Target, 2-amino-4-hydroxy-6-hydroxymethyldihydropteridine pyrophosphokinase: MKLEKIRFFPMRSSLPKRFKYEALIGIGGNEGDVKKRFRNLYRFFLNDPRLRIQESSPVLQNPPFGYYEQNDFHNAVMLVETSLHVKALLTMLLHVEKRFKRVRRFKNGPRTLDLDIIFFDRLRRNDSRLTLPHPRWSERLSVVVPLFMLKRFKG

Starting design, a 64-residue minibinder: NPDNFEMKDIQDIDEEKFFKMLKKFKKAIKEVEESSKNKSNDIDWNRVWKKVKEYKKEFYGLLK

In silico complex, binder last:
Amino acid sequence: MKLEKIRFFPMRSSLPKRFKYEALIGIGGNEGDVKKRFRNLYRFFLNDPRLRIQESSPVLQNPPFGYYEQNDFHNAVMLVETSLHVKALLTMLLHVEKRFKRVRRFKNGPRTLDLDIIFFDRLRRNDSRLTLPHPRWSERLSVVVPLFMLKRFKG
Amino acid sequence: NPDNFEMKDIQDIDEEKFFKMLKKFKKAIKEVEESSKNKSNDIDWNRVWKKVKEYKKEFYGLLK
């Protein structure tokens, strides 16, 4: 298990909150140049007028679960503020995932980019498309360790 | 002290103590979530966040 600094991870904004909603977004991947992909994702969000990154965690590098030779999983979290309500944010994140999913189908278990909403303000949802807080978030070191590394997230 | 953390410190963490801490954190959050459902069908976010802060401090204590 390894925690690394890369460009934009960690990053903290000093600006006061401007948008109505706050969300904690989990990011993950284990295929290709995951660190470069995380940096490109950060830049993509910087150019989107509907959200603003308040803070990003450093990157957690974690071996795949089980005794299996794969690329290590990388995980981080981003605290964002947004004008998008939760369903619109989810739709946006699914679109971003599709933009970044250019994977060879020949590799077992490839994940180029996974985006999850961990928290969205204090909203509770439990429907077929969206569960908030994200299911089992407190059981996953891929969420908990990056979350503990945030300095601005106050809940 | 979270303000004094350096990235190399997690690489030297006592993994046994770290995973024991995570197991306790998981259990504590589940207990808060289960207790909240019994009372109001809503999550007691104040108690959740209190546990996050407590275990975050314990986590940083393991990094030294």
């Amino acid at each position: 298990m390894k925690l690394e600094k890369i460009r934009f991870f960690p990053m903290r904004s000093s600006l006061p909150k401007r948008f109505k909603y706050e969300a904690l977004i989990g990011i993950g991947g284990n295929e290709g140049d995951v660190k470069k992909r995380f940096r490109n994702l950060y830049r993509f969000f910087l150019n989107d007028p509907r959200l603003r990154i308040q803070e990003s965690s450093p990157v957690l590098q974690n071996p795949p679960f089980g005794y299996y030779e794969q690329n290590d999983f990388h995980n981080a979290v981003m605290l964002v503020e947004t004008s998008l309500h939760v369903k619109a944010l989810l739709t946006m994140l699914l679109h971003v995932e599709k933009r970044f999913k250019r994977v060879r189908r020949f590799k077992n278990g490839p994940r180029t980019l996974d985006l999850d909403i961990i928290f969205f303000d204090r909203l509770r949802r439990n429907d077929s498309r969206l569960t908030l807080p994200h299911p089992r978030w407190s059981e996953r070191l891929s969420v908990v360790v990056p979350l503990f590394m945030l300095k601005r997230f106050k809940g | 002290n979270p303000d004094n953390f350096e990235m190399k410190d997690i690489q030297d963490i006592d993994e046994e103590k770290f995973f024991k801490m995570l197991k306790k954190f998981k259990k504590a959050i589940k207990e808060v979530e289960e207790s909240s459902k019994n009372k109001s069908n809503d999550i007691d976010w104040n108690r959740v966040w209190k546990k996050v802060k407590e275990y975050k401090k314990e986590f940083y204590g393991l990094l030294k």

The site centres on a largely hydrophobic stretch of the target from Trp137 to Met149, which the binder's two helices cover. On one side, a binder loop and short strand meet target Met1 to Lys5; on the other lie target Arg122, Arg124 and Pro133. All structures and outcomes here are computed predictions, not measurements. Each mutant is compared with the parent, the best design so far.

## Mutant 1: F59D

Binder Phe59, in the second helix, rests against target Phe148 and Met149. Grafting F59D onto the parent is predicted to loosen its grip sharply. No reliable binding mode emerges, probably because a short, charged side chain is a poor cover for this nonpolar patch.

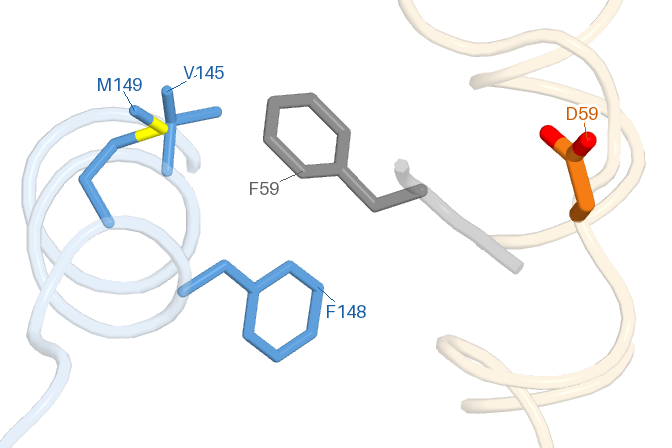
F59D beside target Val145, Phe148 and Met149, with the old side chain gray, the new one orange and target residues blue. Each close-up shows one of several predicted models, with close polar atoms joined by dashes; some don't hold up in repeat predictions, and the text doesn't count them.

## Mutant 2: D3Q + M7F + E33Q

Binder Met7 lies against target Leu3, Lys5 and Pro58, while Asp3 and Glu33 only graze target Lys151 and Trp137, respectively. Once these edits are made, the binder is expected to hold about as tightly as the parent, which is retained. Phe7 adds target Pro10 and Met149, Gln3 hydrogen-bonds to the target's Lys5 backbone, and Gln33 stays peripheral. The extra contacts bring no evident benefit.

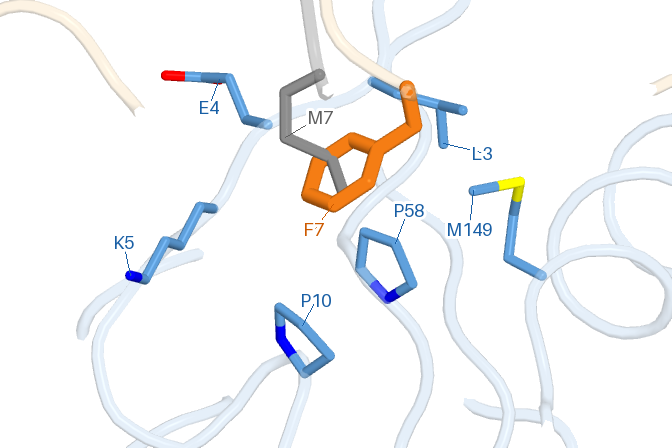
M7F among target Leu3, Lys5, Pro10, Pro58 and Met149.

## Mutant 3: M7W

This edit enlarges binder Met7, the loop residue on target Leu3, Lys5 and Pro58. With M7W, the modelled grip is about the same, and the parent stays. Trp7 makes no consistent contact, suggesting that this loop's packing contributes little in this background.

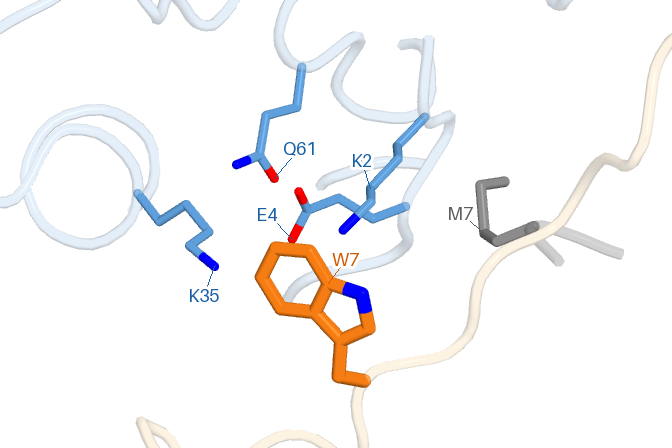
M7W with target Lys2, Glu4, Lys35 and Gln61.

## Mutant 4: K56I

Binder Lys56 lies along target Phe148 and hydrogen-bonds to the backbone of target Leu150. When K56I is applied, predicted binding weakens greatly. The binder has no dependable placement. Lysine likely does two jobs here, packing with its carbon chain and bonding through its amine, and branched isoleucine lacks both the reach and the donor.

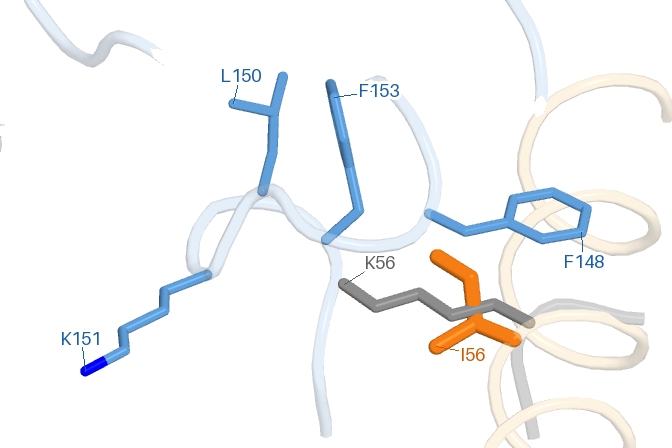
K56I near target Phe148, Leu150, Lys151 and Phe153.

## Mutant 5: F5V + F25S + W49Q

Binder Phe5 touches target Leu3 and Met149; Phe25 sits among target Trp137, Ser138, Val144 and Phe148; and Trp49 covers target Phe153 to Gly155. This mutant's computed engagement fades drastically. It forms no well-defined complex, plausibly because three aromatic surfaces disappear together, though their shares cannot be separated.

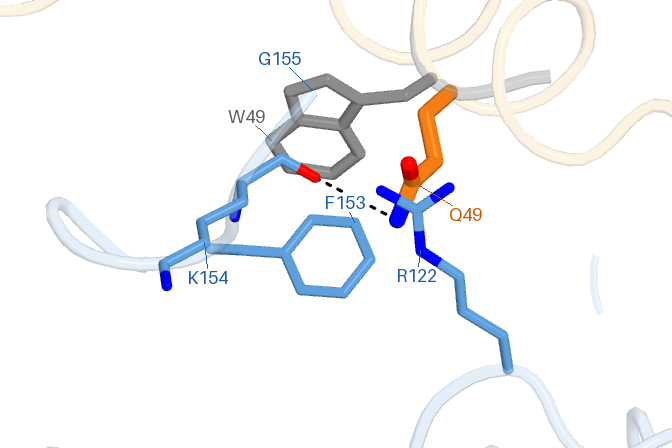
W49Q beside target Arg122, Phe153, Lys154 and Gly155.

## Mutant 6: M7E + F19W + N41Y

Binder Met7 contacts target Leu3, Lys5 and Pro58, Phe19 meets target Leu141, and the Asn41 backbone bonds to target Arg124. Adding these edits to the parent loosens its predicted grip. Trp19 keeps its partner, but Glu7 has no stable contact and Tyr41 loses the hydrogen bond. These losses may outweigh new backbone bonds to target Met1 and Leu3.

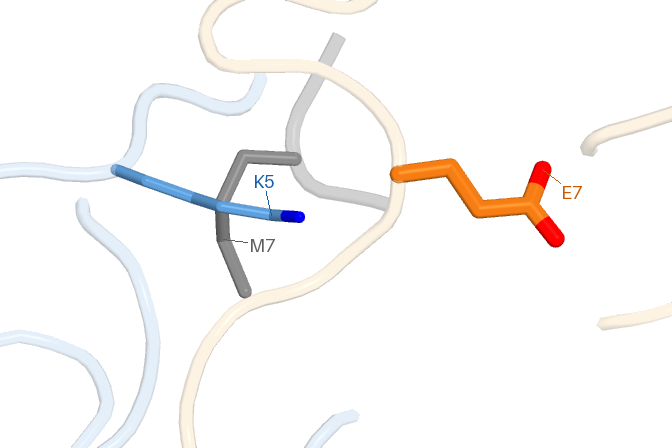
M7E with target Lys5.

## Mutant 7: K30H + W49R + Y55V

Binder Lys30 forms a salt bridge with target Glu139, Trp49 covers target Phe153 to Gly155, and Tyr55 touches target Phe148. With the edits in place, the binder is expected to hold far more loosely than the parent. Its position becomes uncertain. Both mutants lacking Trp49 fare badly, which suggests that the ring matters, although neither isolates it.

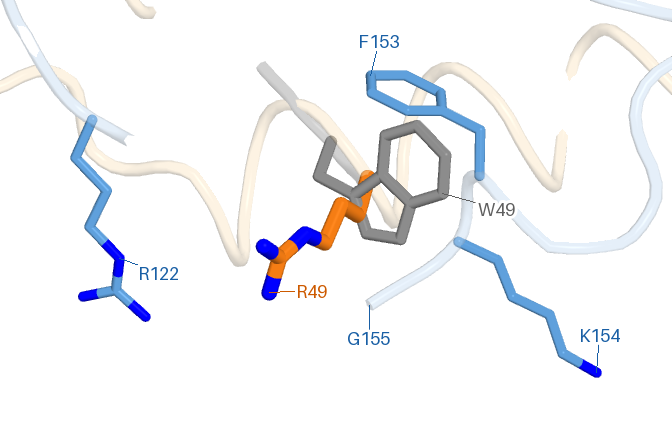
W49R beside target Arg122, Phe153, Lys154 and Gly155.

## Mutant 8: M7W + K26Y + F59M

Binder Met7 sits on target Leu3, Lys5 and Pro58, Lys26 on target Glu139, and Phe59 on target Phe148 and Met149. With these edits, the binder is predicted to grip better, and it becomes the parent.

Trp7 adds target Glu4 and Met149 and bonds through its backbone to target Lys5. Tyr26 reaches target Ser138 and hydrogen-bonds to Glu139, while flexible Met59 keeps the old nonpolar contacts and adds target Val145. Binder Asp9 and Gln11 also pair with the backbone of target Lys5 and Leu3. Since M7W alone is neutral, the gain probably involves the other edits or the combination.

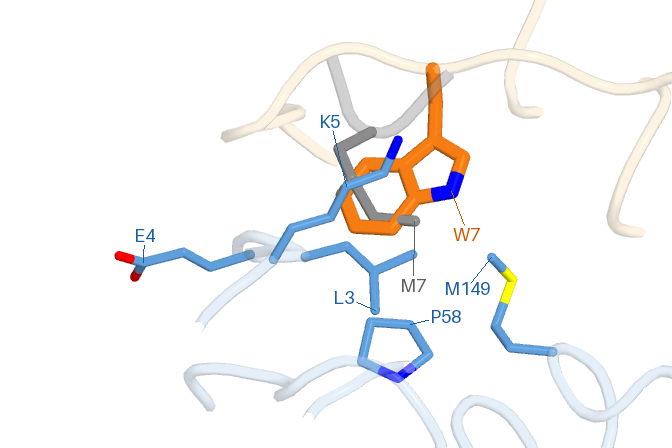
M7W among target Leu3, Glu4, Lys5, Pro58 and Met149.

## Mutant 9: I13L + M59I + Y60E

Binder Ile13 pairs with the backbone of target Met1 and touches Leu3. Met59 covers target Val145, Phe148 and Met149, and Tyr60 meets target Met149 while bonding to the Phe148 backbone. When these edits are applied, modelled binding weakens severely. No trustworthy arrangement results; placing glutamate by a nonpolar patch is one plausible cause, and altered branching at the other positions is another.

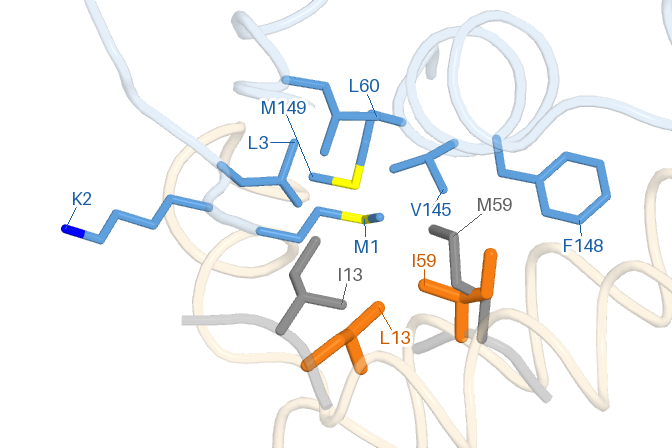
I13L and M59I with target Met1, Leu3, Val145, Phe148 and Met149.

## Mutant 10: Q11Y + L22W + Y55F

Binder Gln11 pairs with target Leu3, Leu22 nestles against target Glu139 to Leu141 and Val144, and Tyr55 touches target Phe148. The mutant's predicted engagement falls steeply. Tyr11 and Phe55 preserve their contacts, whereas Trp22 loses target Arg140 and Val144, reaching Phe65 and the Ser138 backbone instead. The indole may be too bulky for leucine's niche, though the edit is not tested alone.

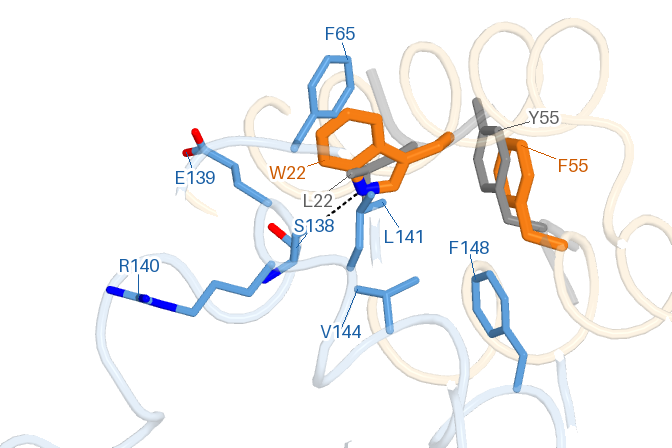
L22W and Y55F with target Phe65, Ser138 to Leu141, Val144 and Phe148.

## Mutant 11: D12Y

Binder Asp12, in the strand, only brushes target Met1 and Lys2. Grafting D12Y onto the parent leaves its computed grip essentially unchanged, and the edit is not kept. Tyr12 leans on target Lys2, but contacts elsewhere are both gained and lost, and may cancel.

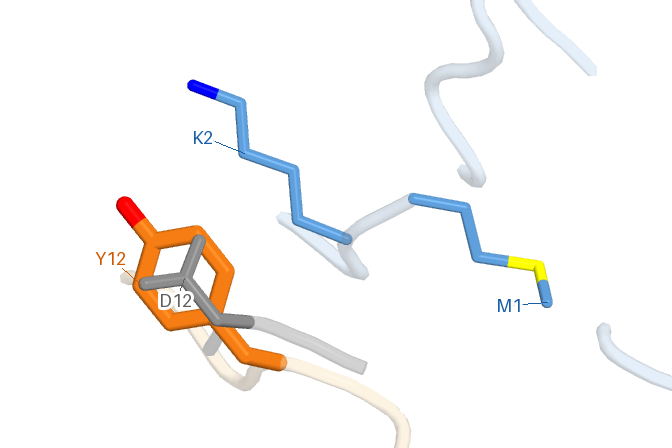
D12Y beside target Met1 and Lys2.

## Mutant 12: K8R + I13T + L22F

Binder Lys8 grazes target Lys5, Ile13 lies on target Met1 and Leu3, and Leu22 occupies the niche by target Leu141 and Val144. Once these edits are made, the expected hold is much looser than the parent's. The complex is poorly defined. A ring may again crowd position 22, while threonine offers less nonpolar surface at position 13.

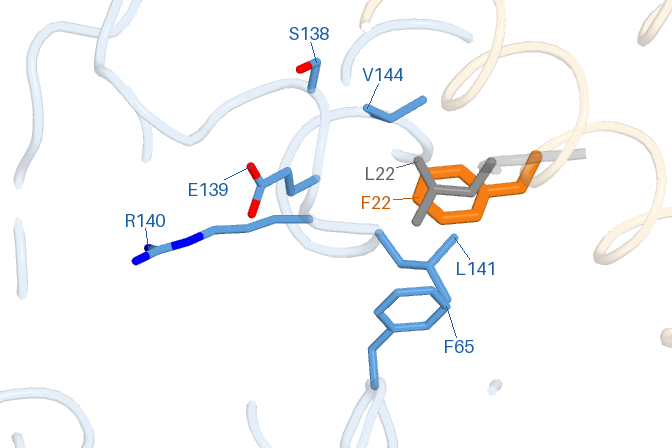
L22F among target Phe65, Ser138 to Leu141 and Val144.

## Mutant 13: Y26L + V52A + K56V

Binder Tyr26 bonds to target Glu139, while Val52 and Lys56 flank target Phe148, the lysine also bonding to the target's Leu150 backbone. With these edits, the modelled grip is far worse. No convincing placement is found. Judging from K56I, losing the lysine could suffice, though the other edits also remove a hydrogen-bond donor and packing surface.

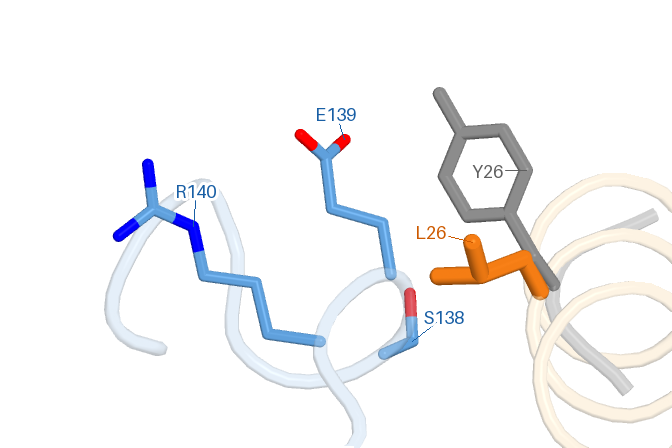
Y26L beside target Ser138, Glu139 and Arg140.

## Mutant 14: F19L + N46Y + L63I

Binder Phe19 rests on target Leu141; Asn46 skims target Arg122, and Leu63 skims target Leu3 and Met149. When these edits are applied, binding is predicted to weaken. Leu19 and Ile63 keep the same partners, and Tyr46 has no lasting one. Elsewhere, contacts with target Phe148 and Pro133 are lost as backbone bonds to Arg122 and Arg124 appear, so the contacts give no clear explanation.

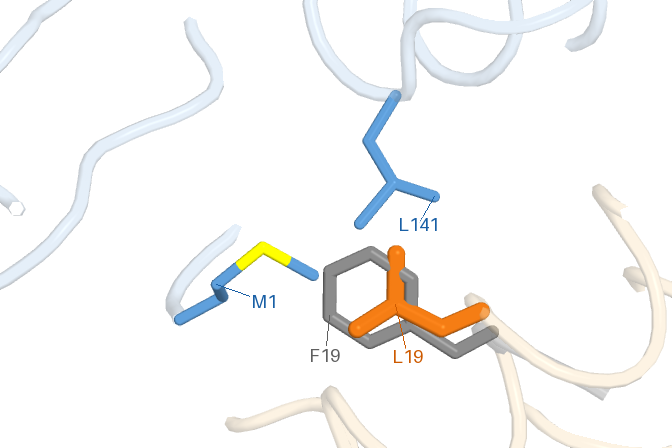
F19L near target Met1 and Leu141.

## Mutant 15: I13Y + L22K + I29L

Binder Ile13 contacts target Met1 and Leu3, Leu22 sits by target Leu141 and Val144, and Ile29 meets target Trp137 and Ser138. This mutant's computed engagement drops sharply. It has no reliable binding mode, perhaps because Lys22 brings charge into a partly nonpolar niche beside target Arg140, although either other edit could contribute.

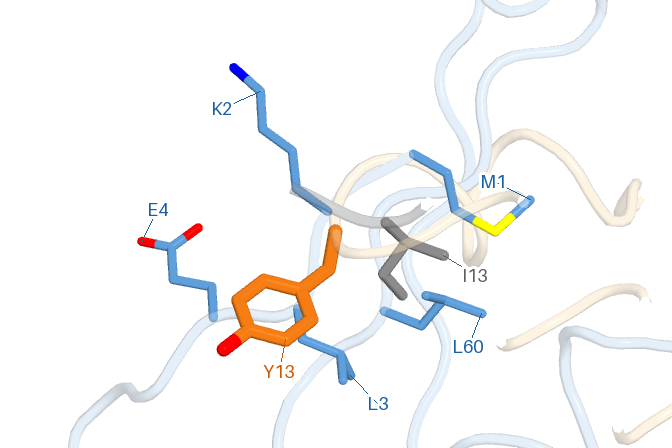
I13Y with target Met1 to Glu4 and Leu60.

## Mutant 16: D44W

Binder Asp44, early in the second helix, makes no consistent target contact. Adding D44W to the parent improves its predicted grip, and the edit is kept. Trp44 lies against target Arg124 and Pro133, and binder Lys37, Lys39 and Asn41 gain hydrogen bonds to that arginine. Binder Ile43 and Trp45 give up target Pro133. The broad indole likely suits the flat guanidinium group and proline ring, and may steady the arginine for bonding.

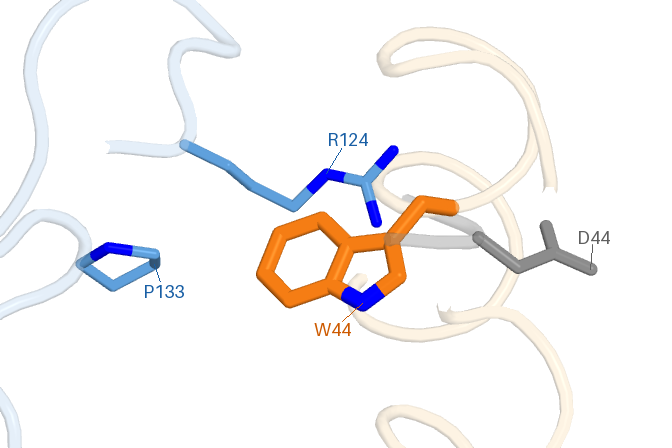
D44W beside target Arg124 and Pro133.

## The best design and what the target wants

The best design carries M7W + K26Y + D44W + F59M and is predicted to bind far better than the start: NPDNFEWKDIQDIDEEKFFKMLKKFYKAIKEVEESSKNKSNDIWWNRVWKKVKEYKKEMYGLLK

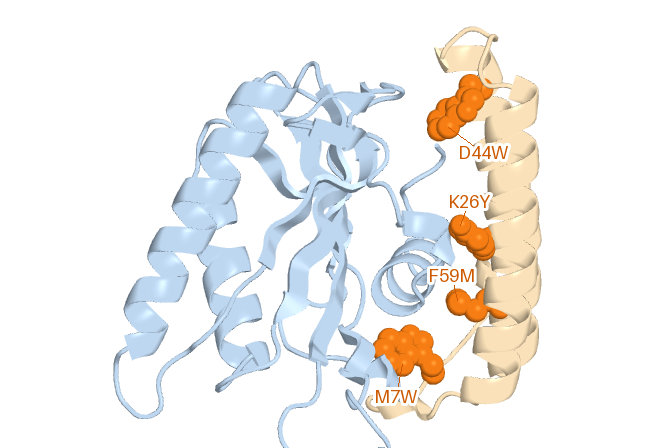
The final complex, with the target pale blue, the binder pale orange and side chains that differ from the start as orange spheres.

The predictions favor nonpolar cover over target Trp137, Val144, Val145, Phe148 and Met149, supplied by binder Phe25, Val52, Tyr55 and methionine or phenylalanine at 59. Around this core, they favor side chains that both pack and hydrogen-bond: binder Lys56, Tyr60 and Trp49 to the target backbone, and Tyr26 to target Glu139. On the flanks, they favor tryptophan at binder 44 against target Arg124 and Pro133, and backbone pairing of binder 9, 11 and 13 with the target's first residues.

The clearest things to avoid in the binder are aspartate at 59 and isoleucine at 56, each tested alone. Combined edits also argue, less firmly, against rings or charge at 22 and against replacing Ile13 or Trp49. Extra aromatic bulk at binder 7 or 12 does little by itself for predicted binding.